Refining a two-helix minibinder against an Arcobacter DUF302 protein

The starting design is a 72-residue minibinder whose two helices lie against a DUF302 domain-containing protein from Arcobacter. All structures and outcomes here are computed predictions, and none has been measured.

Target sequence: MQYMEMTTKSVQEVIDSLKEISPKYKFGIQHIHNITETLKSKGIELENECQIVDICNPIIAEKFLSEDMSLSIVMPCKISVYTQDGETIIAMNSLVQLVDDINPDLIEIAQEVQEQLLEIIDEIK

Starting binder: SEAIRRAFADFEFAMRRQFDFFVERVLHTLEQGGGEEALRRIERLVEDFLRRARKDRAYFEARLERALAALQ

The predicted pose of the binder on its target:
């Protein structure tokens, strides 16, 4: 299960909006992976832009990991921002499904986090 | 049960967002013009929507099965 939104903003405009808006929800951006630039530095041309954002609320991360360290594999949450057919797409996997596949007891926390991330996406698009 | 209600609510929410995303891409494609290229792009958008809808249904079914089994 994936959530996707289309926007008229460029990839970089979306990234800049994420930097501005995510702290309001107590999410910090840990890293931004510019896949297009990384491939280009290795001599591989990617026609579309793609940047992947690692986003985390450290209090929620501690809450998950104190219950189940195996959830580390779904952290930090990732938001993908890429172009396709001249459109900018913002995408994330369902954190609820990712957590449910590992530890169903923690679905309620995952639902709250997913709702906050979707609110951020809806605000920046 | 609360688990069952949540499974239905999450499925409805996911399907609604998937449909809205699909409609927005179709409308944007039509704004770019018509013709064979637009038709091909819309066909891909339909197939993408159906593929994602099948994935969402499969997850909903698995989640519903677990919730029903937990009532046993």
């Amino acid at each position: 299960m994936q959530y996707m939104e289309m926007t008229t903003k460029s990839v970089q405009e979306v990234i800049d909006s994420l930097k501005e808006i995510s702290p309001k929800y107590k999410f910090g951006i840990q890293h931004i992976h510019n896949i297009t630039e990384t491939l280009k530095s290795k001599g591989i041309e990617l026609e579309n832009e793609c940047q992947i954002v690692d986003i985390c609320n450290p209090i929620i991360a501690e809450k998950f990991l104190s219950e189940d360290m195996s959830l580390s594999i779904v952290m930090p949450c990732k938001i993908s921002v890429y172009t396709q057919d001249g459109e900018t797409i913002i995408a994330m996997n369902s954190l609820v499904q990712l957590v449910d596949d590992i530890n169903p007891d923690l679905i309620e926390i995952a639902q709250e986090v997913q709702e906050q991330l979707l609110e951020i996406i809806d605000e920046i698009k | 049960s609360e688990a069952i209600r949540r499974a239905f609510a999450d499925f409805e929410f996911a399907m609604r967002r998937q449909f809205d995303f699909f409609v927005e891409r179709v409308l944007h494609t039509l704004e770019q013009g018509g013709g064979e290229e637009a038709l091909r792009r819309i066909e891909r958008l339909v197939e993408d929507f159906l593929r994602r809808a099948r994935k969402d249904r499969a997850y909903f079914e698995a989640r519903l099965e677990r919730a029903l089994a937990a009532l046993q």

The binder's first helix runs along the target's N-terminal strand and reaches a neighboring helix, while its second meets the target around Met1, Asp85 and Asp100. Each round tests one or two swaps against the parent sequence, the best binder so far.

In round 1, the F13W+Y59T variant seems, by prediction, to bind far less strongly than the parent sequence. Phe13, on the first helix, rests against target Tyr3 and Leu118. Tyr59, on the second, lies against target Met1 and Gln97 and hydrogen-bonds to Asp100. The variant has no reliable modelled placement, so its contacts are unknown and neither swap can be singled out.

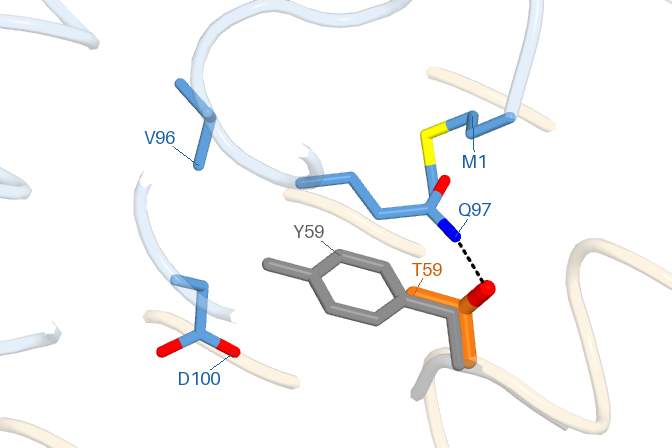
Y59T beside target Met1, Val96, Gln97 and Asp100, with the old side chain gray, the new one orange and target residues blue. Only one of the repeated predictions is pictured each time, with dashes for its possible hydrogen bonds; a bond that most other predictions lack is treated as absent in the text.

Round 2 tries Y59F alone, and the predicted consequence is weakened binding. The ring keeps its neighbors and adds target Val96, but without a hydroxyl it cannot hydrogen-bond to the target's Asp100. That bond appears to be worth more than the extra nonpolar contact.

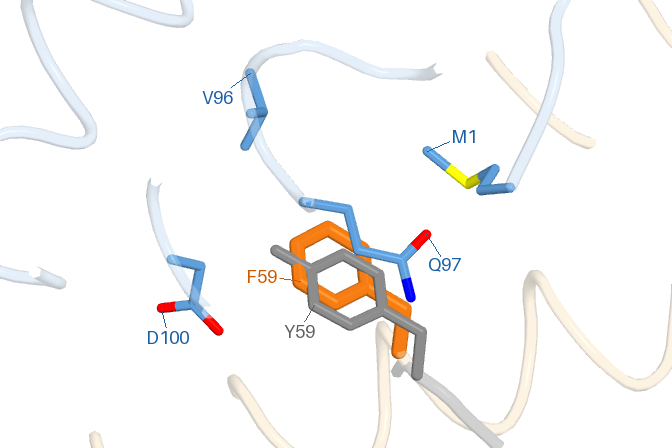
Y59F with target Met1, Val96, Gln97 and Asp100.

When you put D10Q into the first helix in round 3, predicted affinity holds. Asp10 hydrogen-bonds to target Gln111, whereas glutamine settles against target Met1 and Val96, perhaps an even trade. The parent sequence stays.

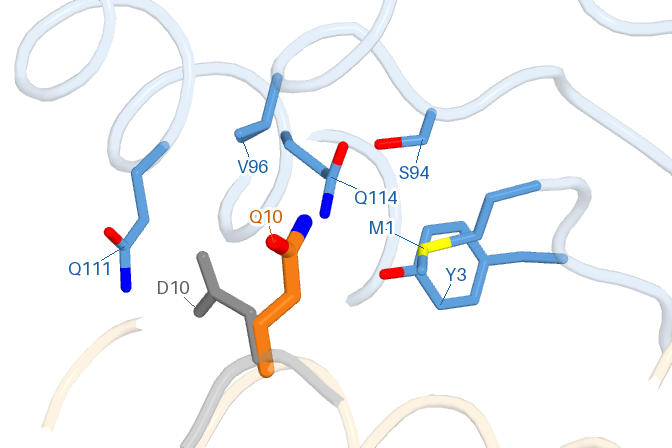
D10Q near target Met1, Val96 and Gln111.

The short version for L71A in round 4 is likely no change in predicted binding. Neither side chain, at the end of the second helix, steadily touches the target. Elsewhere one salt bridge forms and another breaks, with no evident link to the swap.

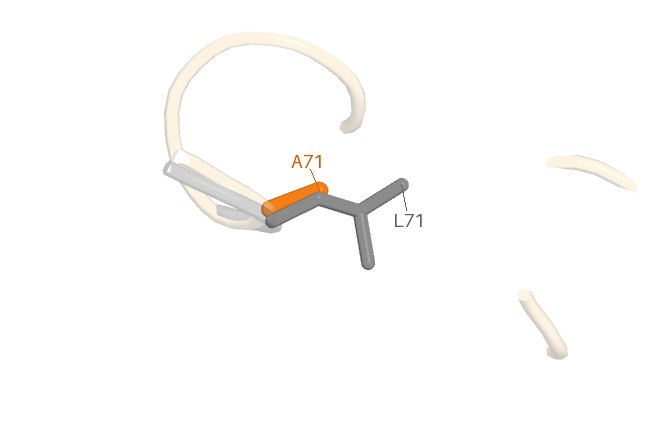
L71A, with no target residue close enough to draw.

In round 5, the Q18N+Y59F variant is expected to bind less strongly than the parent sequence. Gln18, midway along the first helix, hydrogen-bonds to the backbone of target Gln2, which the shorter asparagine hardly reaches. Binder Arg52 also loses its bond to that residue. Since Y59F is unfavorable alone, the share due to Q18N is unclear.

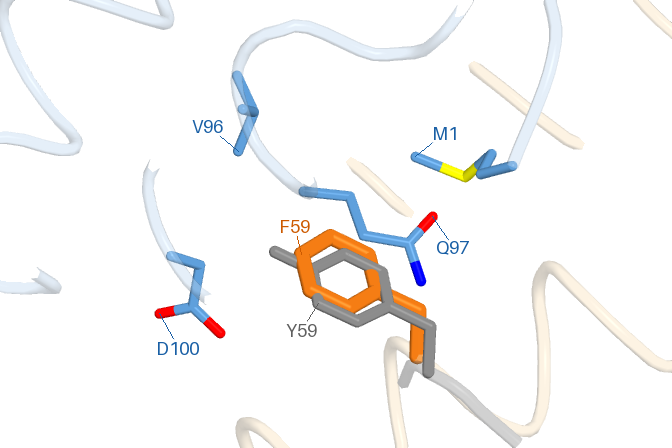
Y59F beside target Met1, Val96, Gln97 and Asp100.

The modelled consequence of R17M+R25S in round 6 is weakened binding. On the first helix, Arg17 forms salt bridges with target Glu5 and Asp122, while Arg25 pairs with target Asp85 and Glu87 and hydrogen-bonds to Gln84. Methionine fits against target Tyr3, Glu5 and Leu118, and serine only grazes target Met6. Removing two positive charges from an acidic surface probably explains the decline.

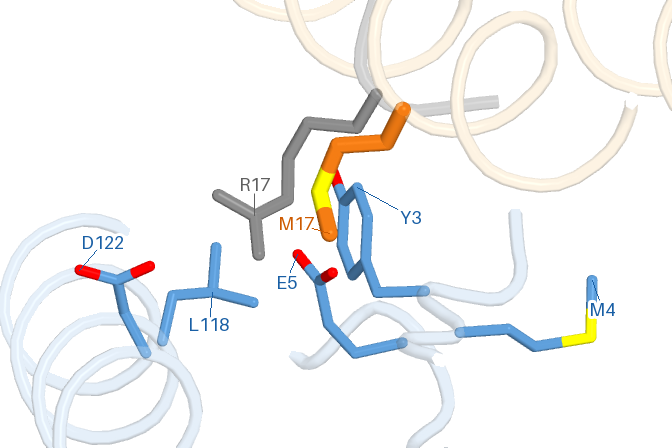
R17M with target Tyr3, Glu5, Leu118 and Asp122.

When you put E24M into the first helix in round 7, computed affinity holds. Glu24 sits near the like-charged target Glu5, and methionine removes that pairing while leaning on target Met6. The chemistry looks more suitable, but the contacts do not explain why nothing is gained.

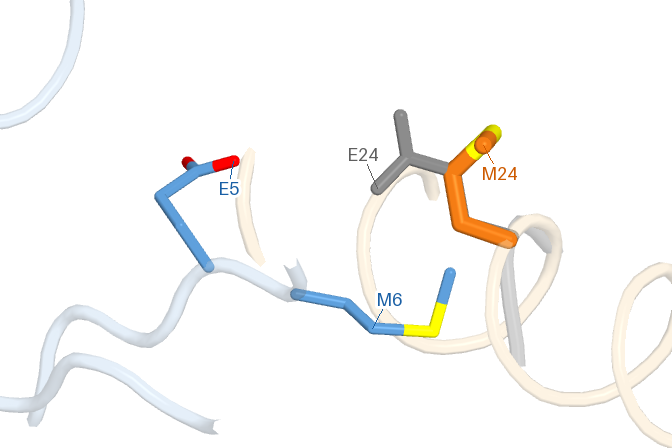
E24M beside target Glu5 and Met6.

For D10L in round 8, the forecast is likely no change in binding. Leucine gives up the hydrogen bond to target Gln111 and touches target Met1 instead. As with glutamine, new packing may offset the lost bond.

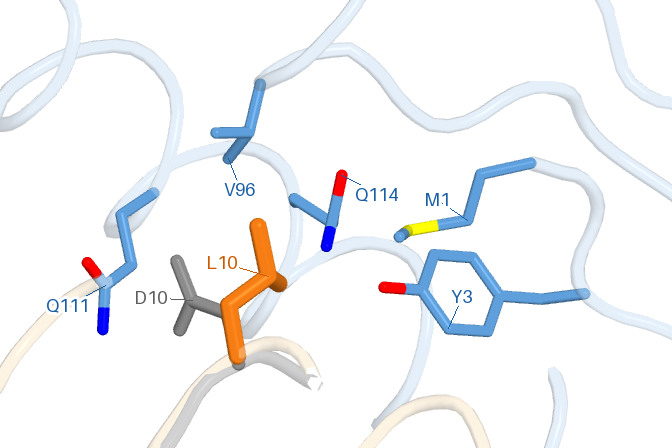
D10L near target Met1, Val96 and Gln111.

In round 9, the R52K variant seems to bind about as strongly as the parent sequence in the prediction. Lysine keeps this second-helix position against target Met4, but both it and binder Gln18 lack the earlier hydrogen bonds to target Gln2. Those bonds look dispensable. The starting design remains the parent sequence.

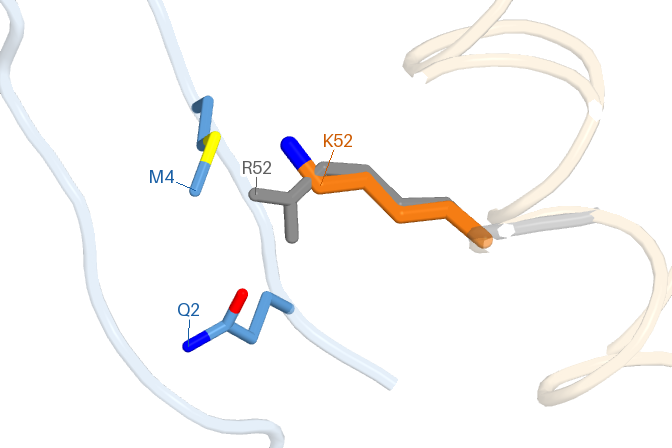
R52K with target Gln2 and Met4.

The predicted consequence of A14F in round 10 is strengthened binding. Ala14, on the first helix, reaches only target Met1, while phenylalanine spreads across Met1, Gln2 and Tyr3. Binder Gln18 also gains contact with target Tyr3 and a hydrogen bond to the backbone of Met4. The ring plausibly covers surface that a methyl group leaves exposed. A14F joins the parent sequence.

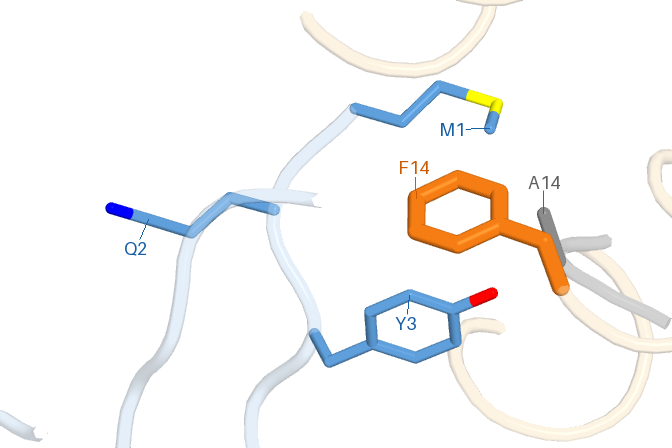
A14F against target Met1, Gln2 and Tyr3.

When you put L71A into this new parent sequence in round 11, predicted affinity holds. The position again makes no lasting contact with the target, so trimming it probably leaves the interface much as it is. Leucine stays.

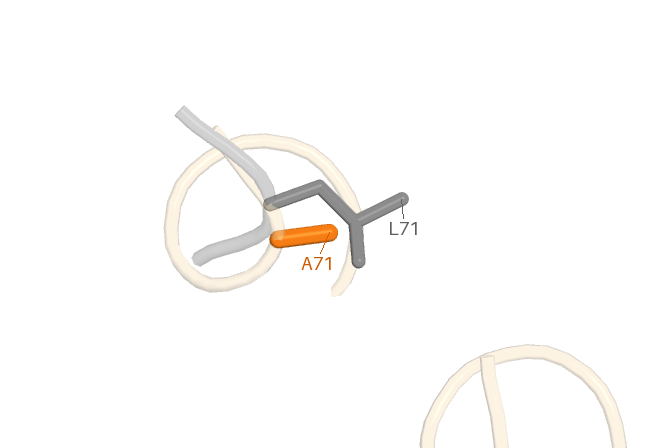
L71A, with no target residue within drawing range.

The short version for F13D+L45Y in round 12 is likely better binding, as modelled. On the second helix, Leu45 has no steady target contact, but tyrosine reaches target Asp85 with a hydrogen bond. Asp13 gives up the phenylalanine's packing against target Tyr3 and only brushes Leu118, which binder Arg17 now touches. The new bond could help, but neither swap is tested alone. Both enter the parent sequence.

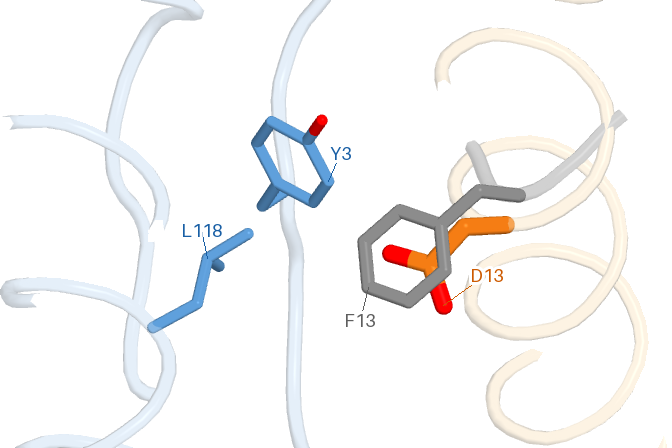
F13D beside target Tyr3 and Leu118.

In round 13, the E24D+Y59F variant is predicted to bind less strongly than the parent sequence. Position 24 only skims target Met6 with either acid. Phe59 stays against target Met1 and Gln97 but again lacks the hydrogen bond to Asp100, echoing round 2.

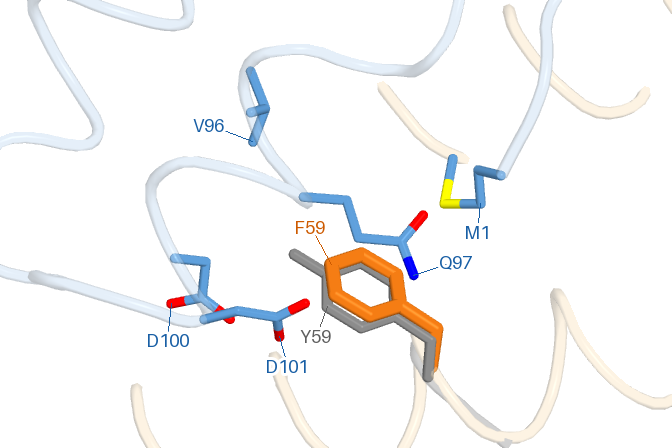
Y59F near target Met1, Gln97, Asp100 and Asp101.

The computed consequence of R17N in round 14 is greatly weakened binding. Asparagine hydrogen-bonds to target Glu5 and the backbone of Met4, but forfeits the salt bridges to Glu5 and Asp122 and the contact with Leu118. Binder Gln18 loses its hold on target Tyr3 and Met4 too. A short, neutral side chain apparently cannot replace a long, positive one that links the target's strand and helix.

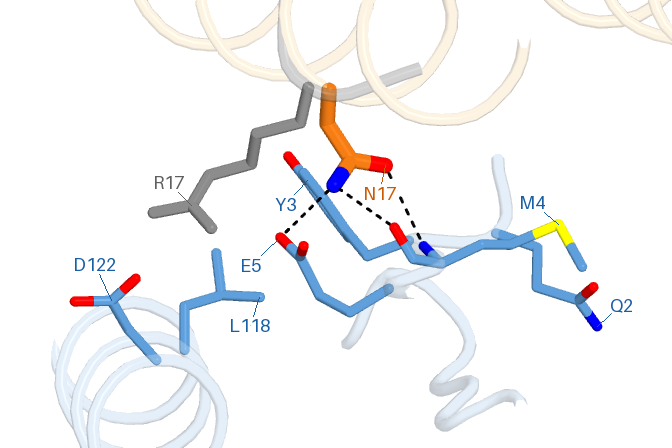
R17N among target Tyr3, Met4, Glu5, Leu118 and Asp122.

When you put D20E into the first helix in round 15, expected affinity holds. The charge is unchanged and neither acid keeps contact with the target, so the extra length seems to have nothing to engage.

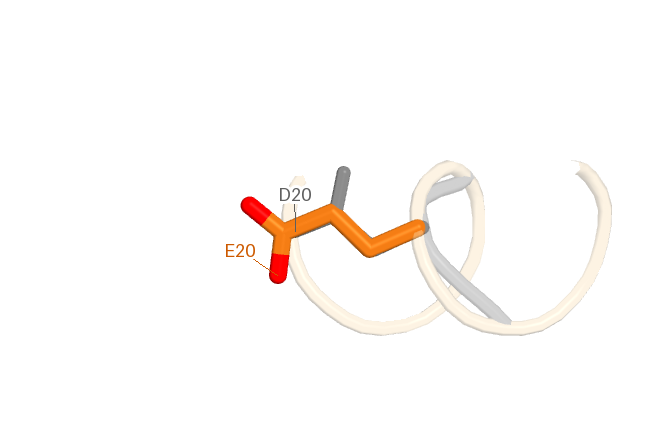
D20E, with no target residue near enough to show.

For Y59G in round 16, the prediction is likely worse binding. Glycine loses the contact with target Met1 and the hydrogen bond to Asp100, and scarcely meets Gln97. It may also loosen the helix. Binder Arg63 now touches target Asp100, evidently without making up the loss.

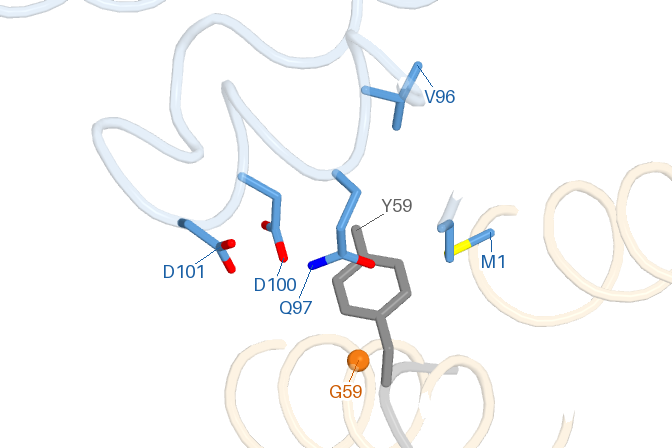
Y59G with target Met1, Gln97 and Asp100.

In round 17, the E24D variant seems, by prediction, to bind about as strongly as the parent sequence. Both acids make only glancing contact with target Met6. This result points to Y59F as the costly swap in round 13, and Glu24 stays.

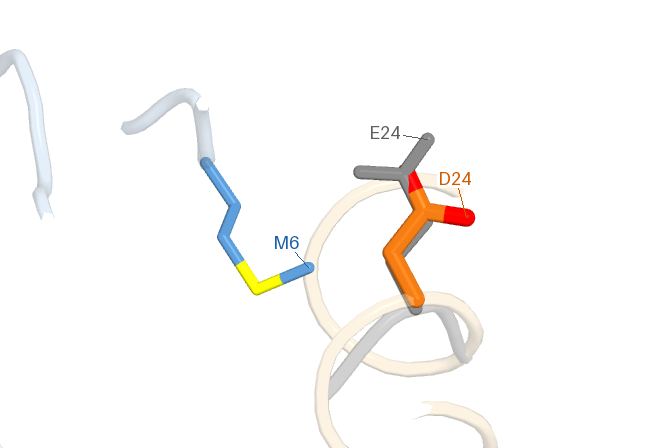
E24D beside target Met6.

The predicted consequence of F14A+E24D in round 18 is weakened binding. Asp24 rests against target Met6. Alanine still touches target Met1 and Tyr3 but loses Gln2, and binder Gln18 gives up the contacts it gained in round 10. Because E24D alone is neutral, removing the ring is the probable cause.

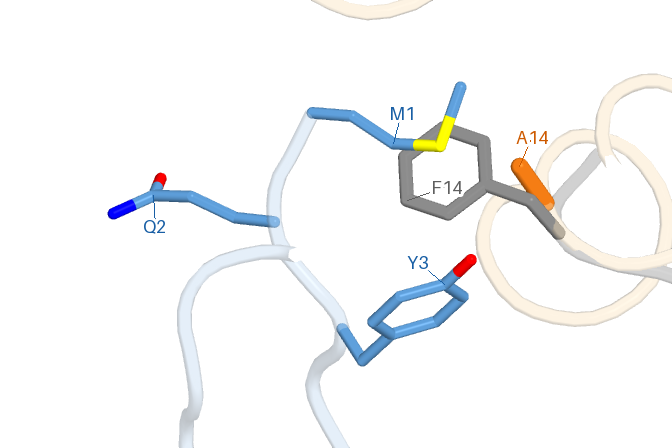
F14A against target Met1, Gln2 and Tyr3.

When you put D10E into the binder in round 19, predicted affinity rises. Glutamate keeps the hydrogen bond to target Gln111 and, being one carbon longer, also reaches Val96. Glutamine and leucine, tried on an earlier parent sequence, each exchanged that bond for packing, so having both may be the advantage. D10E is kept.

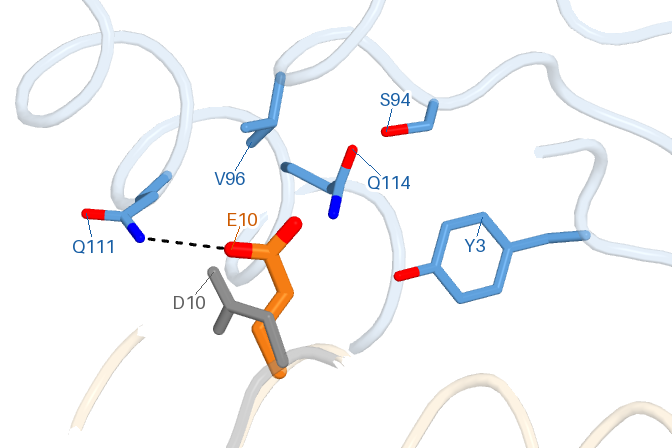
D10E near target Val96 and Gln111.

The best design overall carries D10E+F13D+A14F+L45Y. It is predicted to bind far better than the starting design, with a confidently modelled interface.

Final binder: SEAIRRAFAEFEDFMRRQFDFFVERVLHTLEQGGGEEALRRIERYVEDFLRRARKDRAYFEARLERALAALQ

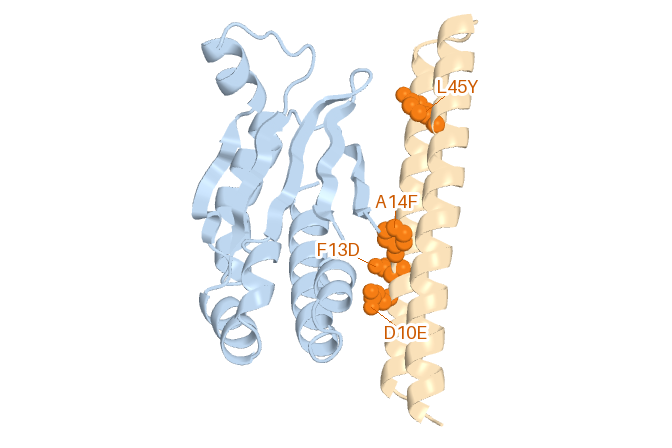
The final complex, with the target pale blue, the binder pale orange and the side chains that differ from the start as orange spheres.

The predictions favor a binder that covers the target's N-terminal residues and offers positive charges and hydrogen-bond donors to the surrounding acids. The clearest preferences are phenylalanine at binder position 14 over target Met1 to Tyr3, arginine at 17 between target Glu5 and Asp122, tyrosine at 59 bonding to target Asp100, and glutamate at 10 reaching target Val96 and Gln111.

The acidic patch at target Asp85 and Glu87 is met by binder Arg25, Arg41, Arg44 and Tyr45, while binder Phe21 lies across target Met4, Glu5, Met6 and Ile89. None of these is changed on its own, so their individual worth is uncertain. Binder positions 20, 24, 52 and 71 tolerate the swaps tried, and position 13 can do without its ring, at least alongside Tyr45. The predictions argue against shrinking residue 14, putting a short neutral side chain at 17, or removing the hydroxyl or whole side chain of Tyr59.